Student: How does a binder grip a helical surface where greasy side chains lie among charged ones? That is the problem posed by this site on a PadR N-terminal domain-containing transcription regulator from Bradyrhizobium sp. LTSP849.

The target is: MISRLEELMLHIVLRGQGEATATDVQGQLSDAEGRERSFGAVFTTLDRMSAKKLVMWRKGTAQSRPGGRAPRLYEITGAGRAALDEAFRARQFASGFDAAPGLRGAKP

The starting nanobody, numbered sequentially rather than by an antibody scheme, is: QVQLQESGGGLVQAGGSLRLSCVASGRTISDIPMVWFRQAPGKERKFVAAIGFASTYYAESVKGRFTISRDNAKNTVHLQMNSLKPEDTAVYYCHSVDILSGEQYWGKGTQVTVSS

Predicted starting complex, target first:
């Protein structure tokens, strides 16, 4: 079972349709949590998720600035989708599918 | 603002088929699970079927008869209901939760009536 942090980040990567950068993930995660997450923490977590094969990445196109580096473009894997399904089923099964207030506040 | 709208309900004889649709507006639903519930008169709302990120899930009472599917191009989820029985009579609701915002979405429901 993936952690709540991993679940949120997988959703953000999925929503990005194979084009999410670590900066995209950082911004959306900070919005979802209501607090700022550091880029380094987000990048490190994405590396661990990649090592677990929940996401993969490819190099994007180098951007307009001189010396700019090509960003990593993250994509969810089949294992990542299965992990999201497992989290969804565990939450919905425990609640009896009668309540779905989100990840927080679901019935025990 | 996000809205879910069900359609496709109606009156059908036992053994017949109906296809329900749930169209979303205000948000893409390709990246979130979608769930069908139903509620018979005087009864609690019950799970029918769900489409997740990788798989589909069904209540035991509808397995083999109902099929849930997603059409991302139309931002729509369908419930194909075959071999309908009078016990399938209910208002059918589509439902979802956006885990990033924590918001939940419900349609207003569509009536399905199966006569003997």

Tutor: It has to cover nonpolar patches without stranding polar groups away from water. Every structure and binding outcome we discuss is a computed prediction, not a measurement. At the start, the binder's P33, V35 and A50 meet target F88, its CDR2 loop lies against target D85, and CDR3 reaches target L8, H11 and I12.

Student: What does F53→L do in CDR2?

Tutor: The mutant scores about level with the incumbent, our best design so far, which stays. Leucine keeps the packing on target L14, R81 and L84 and the backbone hydrogen bond to D85, but loses H11 and the bond to R81. A smaller hydrophobe seems adequate here.

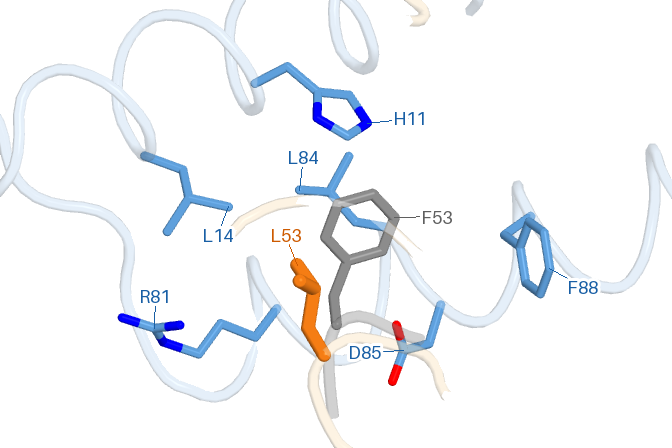
F53→L near target H11, L14, R81, L84 and D85, with the old side chain gray, the new one orange and target residues blue. In every panel, a dashed line is a polar contact in that particular model; the discussion ignores those that don't recur across predictions.

Student: And Q104→R in CDR3?

Tutor: It is expected to make little difference. Glutamine has no consistent target contact, and arginine only grazes the target's own R104.

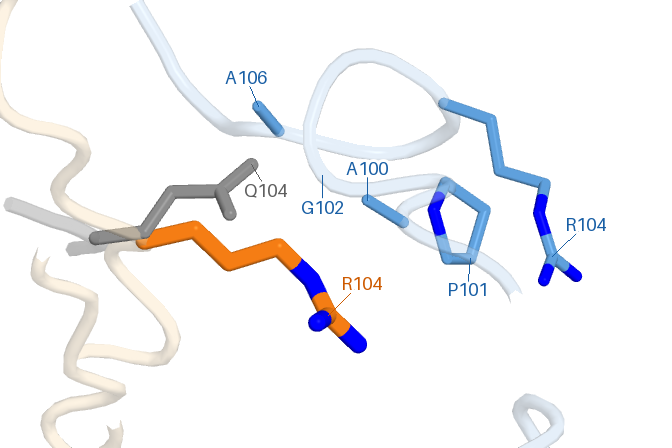
Q104→R beside target P101, G102 and R104.

Student: What about Y57→K + L100→Q, in CDR2 and CDR3?

Tutor: That mutant is expected to be a far weaker binder. In the incumbent, Y57 hydrogen-bonds to target D85 and lies against D85 and R89, while L100 nestles among target L8, H11, I12 and A32. Losing both packing groups may be the cause, but the mutant has no reliable pose, and we cannot divide the blame.

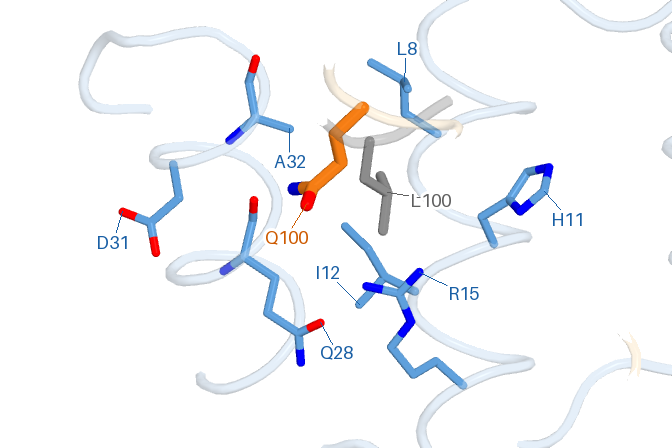
L100→Q overlaid on the incumbent's pose, near target L8, H11, I12 and A32.

Student: Suppose we take Y57→G alone?

Tutor: It is predicted to destabilize the complex greatly. Glycine replaces none of the tyrosine's contacts, and binder V35 and A50 come away from target F88. The ring and hydroxyl probably help seat this whole face.

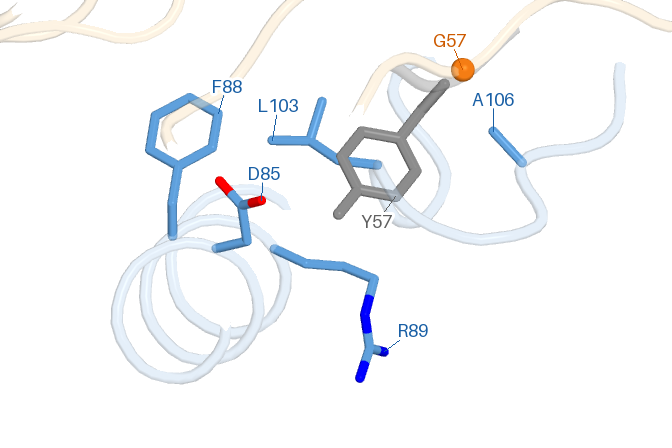
Y57→G near target D85, F88 and R89.

Student: How does H95→Y fare, at the base of CDR3?

Tutor: It scores below the incumbent. Neither residue steadily touches the target. The binder shifts and its A50 leaves target F88, so the effect may be indirect; the contacts give no clear explanation.

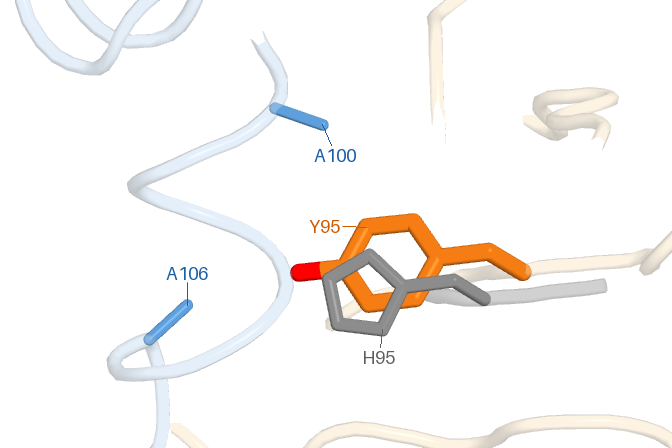
H95→Y with target A100 and A106.

Student: What of V35→I in CDR1?

Tutor: No real change is predicted. Both side chains rest on target F88, which apparently leaves room for one more carbon.

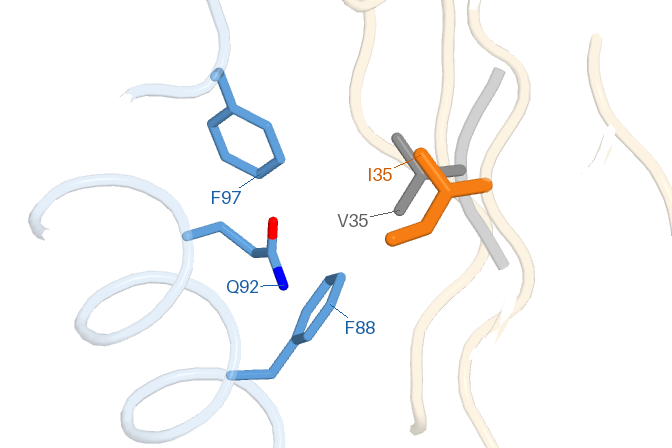
V35→I near target F88, Q92 and F97.

Student: And V35→F?

Tutor: This substitution is expected to hurt. The ring still meets target F88, but binder A50 loses that residue and binder I99 loses target E7. Since isoleucine is tolerated, phenylalanine is probably too bulky.

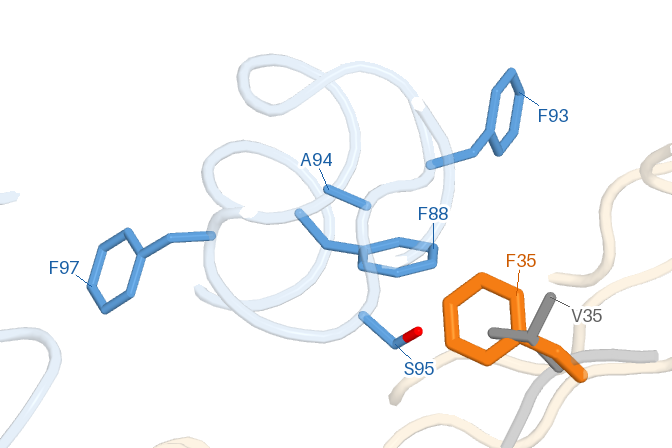
V35→F near target F88, F93 and F97.

Student: What happens with Q104→H?

Tutor: It scores much like the incumbent. Histidine picks up target G102 while binder F37 lets go of target F97, perhaps an even trade.

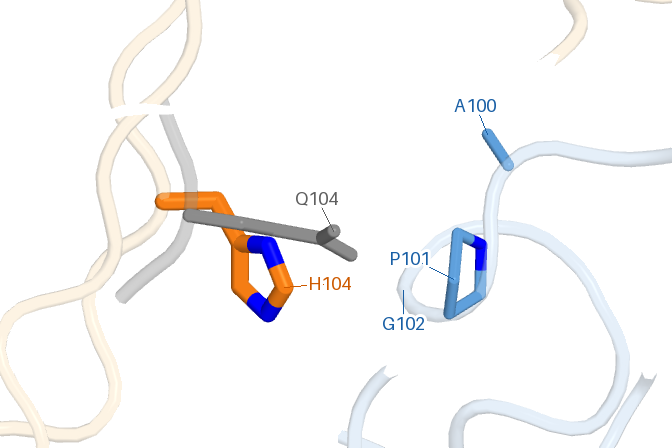
Q104→H beside target A100, P101 and G102.

Student: How about I99→N in CDR3?

Tutor: Predicted binding is about the same. Isoleucine lies against target E7, L8 and H11, whereas asparagine keeps only H11. Binder L100 gains target R15, which may compensate.

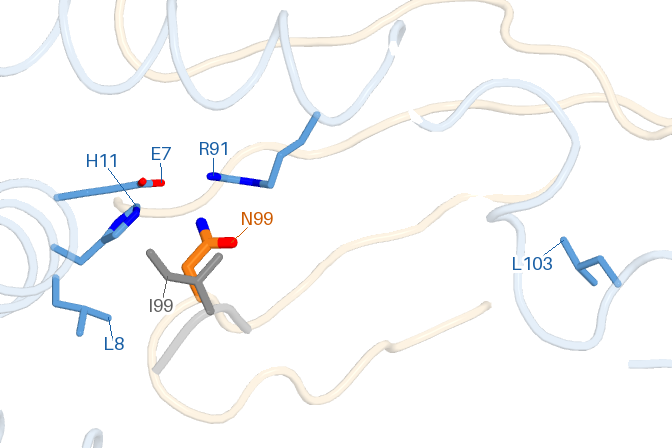
I99→N near target E7, L8 and H11.

Student: And G102→N, in the same loop?

Tutor: This mutant is expected to be a stronger binder and becomes the incumbent. Glycine has no steady partner, while asparagine brushes target R4. An amide can accept a hydrogen bond from arginine, but so faint a contact does not fully explain the gain.

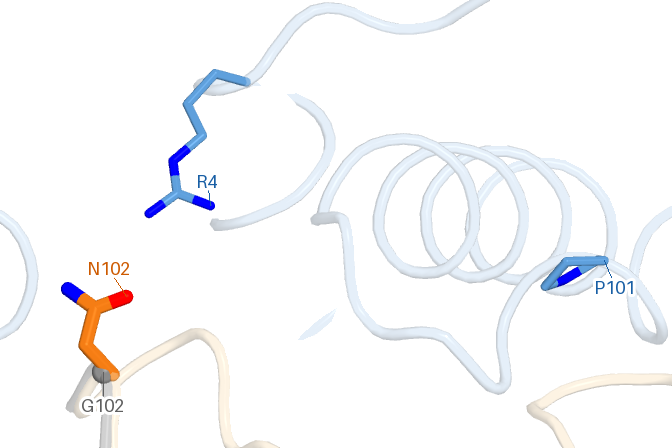
G102→N near target R4 and P101.

Student: What does G52→D do in CDR2?

Tutor: It scores far below the new incumbent. Glycine just skims target D85, so aspartate would probably set one negative charge against another. That is an inference, as the mutant yields no trustworthy pose.

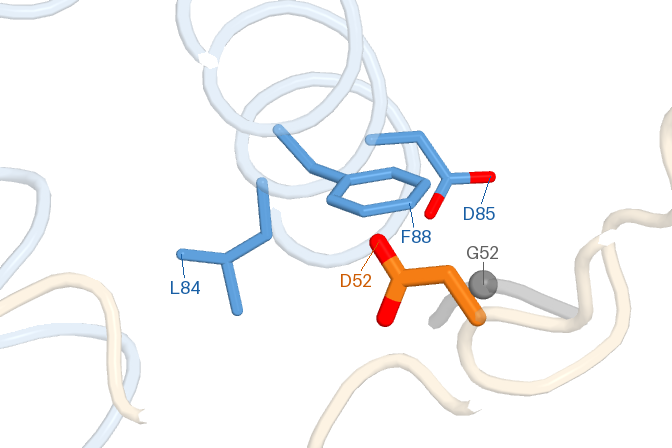
G52→D overlaid on the incumbent's pose, near target L84, D85 and F88.

Student: Then I32→Y + G52→R, in CDR1 and CDR2?

Tutor: Together they are expected to hurt badly. The original residues only graze the target, I32 at H11 and G52 at D85, and the mutant's placement is uncertain. Arginine might pair with D85 in principle, but either large side chain could be a poor fit.

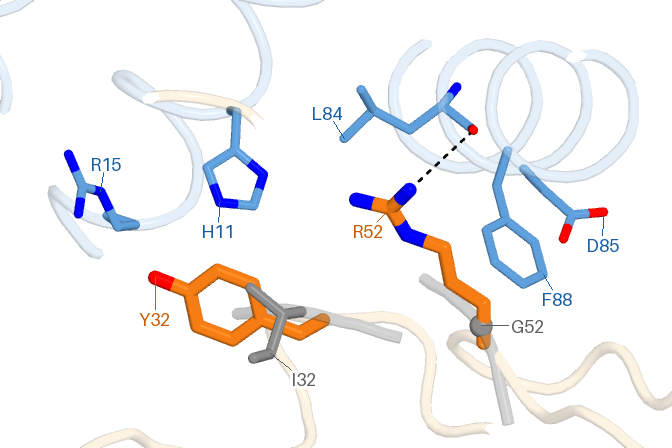
I32→Y + G52→R near target H11, R15, D85 and F88.

Student: Does S55→D change anything in CDR2?

Tutor: It is expected neither to help nor to hurt. The hydrogen bond to target D85 comes from the binder's backbone, so it survives the swap.

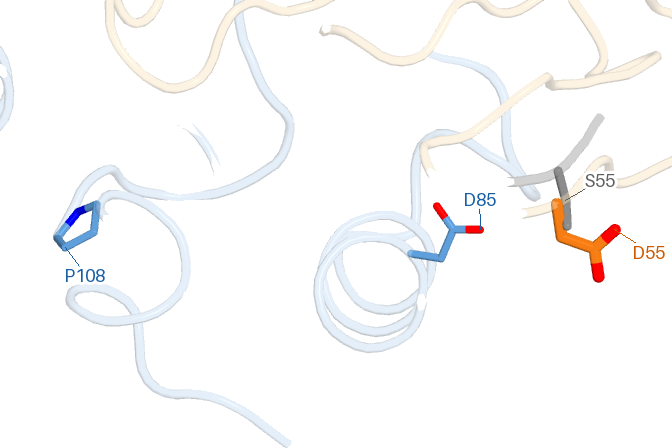
S55→D near target D85 and P108.

Student: What about G52→L?

Tutor: It is predicted to stabilize the complex, and we carry it forward with N102. Leucine fits against target D85, F88 and R89, where glycine hardly reaches. The binder resettles: its V97 meets F88 as A50 leaves, and its I99 trades target L8 for a backbone hydrogen bond to R4. Considering aspartate and arginine too, this space seems to suit uncharged bulk.

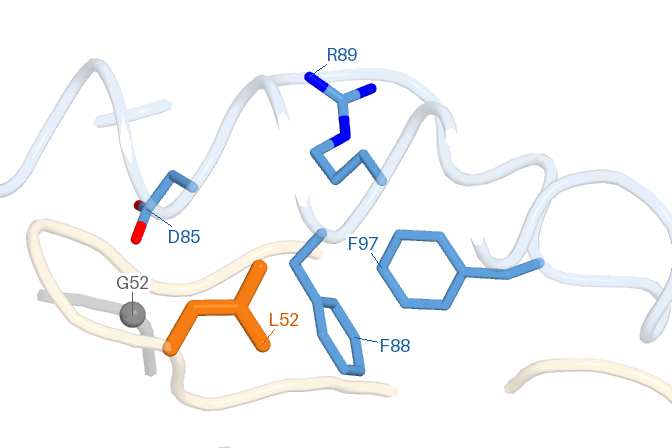
G52→L near target D85, F88 and R89.

Student: And D31→A + I32→D in CDR1?

Tutor: The pair scores above the incumbent, and both substitutions are kept. Binder D31 has a salt bridge to target R15, a backbone hydrogen bond to H11 and packing on L14 and R15; alanine retains only L14. The new D32 lightly touches target H11, where I32 by now has no steady contact. These contacts do not explain the gain, and neither substitution can be credited alone.

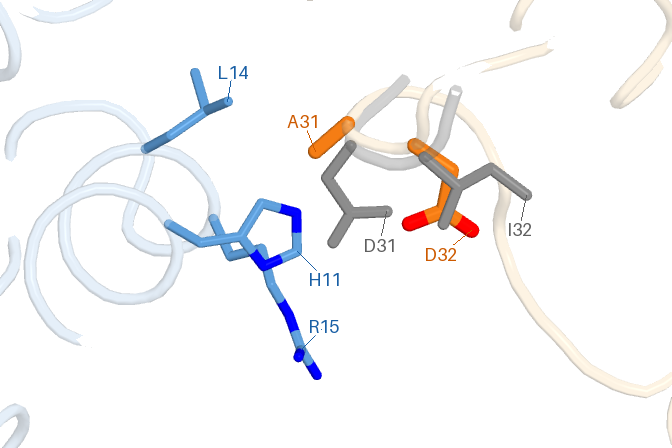
D31→A + I32→D near target H11, L14 and R15.

Student: How does L100→Y fare in CDR3?

Tutor: The mutant is expected to be a weaker binder. Tyrosine keeps leucine's packing on target L8 and I12, adds H11 and A32, and hydrogen-bonds to H11 and, through its backbone, R4. However, binder N102 loses the hydrogen bond it now makes to R4. The larger ring may disturb the loop enough to outweigh its new contacts.

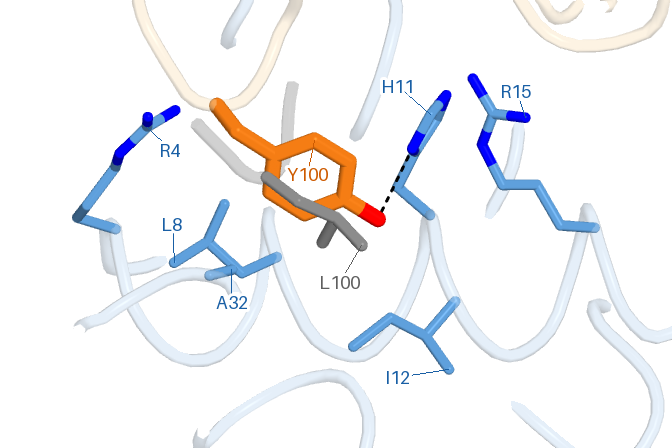
L100→Y near target R4, L8, H11, I12 and A32.

Student: And Q104→S?

Tutor: It scores about even, so the incumbent stays. Neither glutamine nor serine holds a target contact.

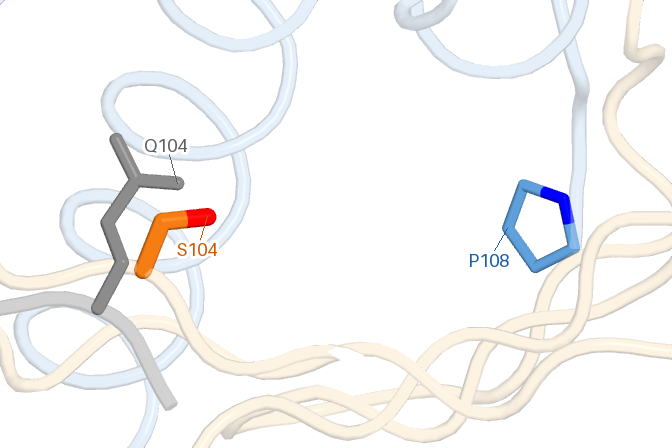
Q104→S with target P108.

Student: Which design comes out best overall?

Tutor: The one carrying D31→A + I32→D + G52→L + G102→N. It is expected to be a far stronger binder than the start, and its interface is predicted with confidence.

Its sequence is: QVQLQESGGGLVQAGGSLRLSCVASGRTISADPMVWFRQAPGKERKFVAAILFASTYYAESVKGRFTISRDNAKNTVHLQMNSLKPEDTAVYYCHSVDILSNEQYWGKGTQVTVSS

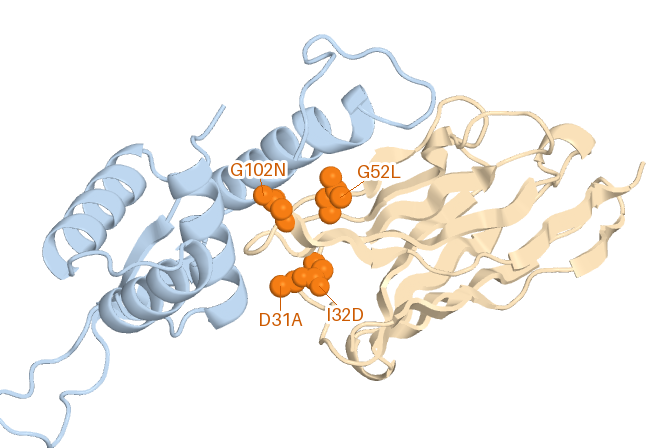
The final complex, with the target pale blue, the binder pale orange and side chains that differ from the start as orange spheres.

Student: So what does this target want from a binder?

Tutor: The predictions favor a close nonpolar fit around target F88, supplied by binder P33, V35, L52, V97 and I99, with valine or isoleucine at 35. They favor a hydrophobe at 53 against target L14 and L84, and tyrosine at 57, which joins the backbone of 53 to 55 in hydrogen-bonding to target D85. In CDR3, they favor leucine at 100 against target L8 and I12, and asparagine at 102 beside target R4. A31 and D32 are supported as a pair, even without the salt bridge to target R15, while binder positions 55, 99 and 104 tolerate the substitutions tried.

They argue against aspartate at 52, glycine at 57, phenylalanine at 35 and tyrosine at 95 or 100, and against the pairs Y57→K + L100→Q and I32→Y + G52→R.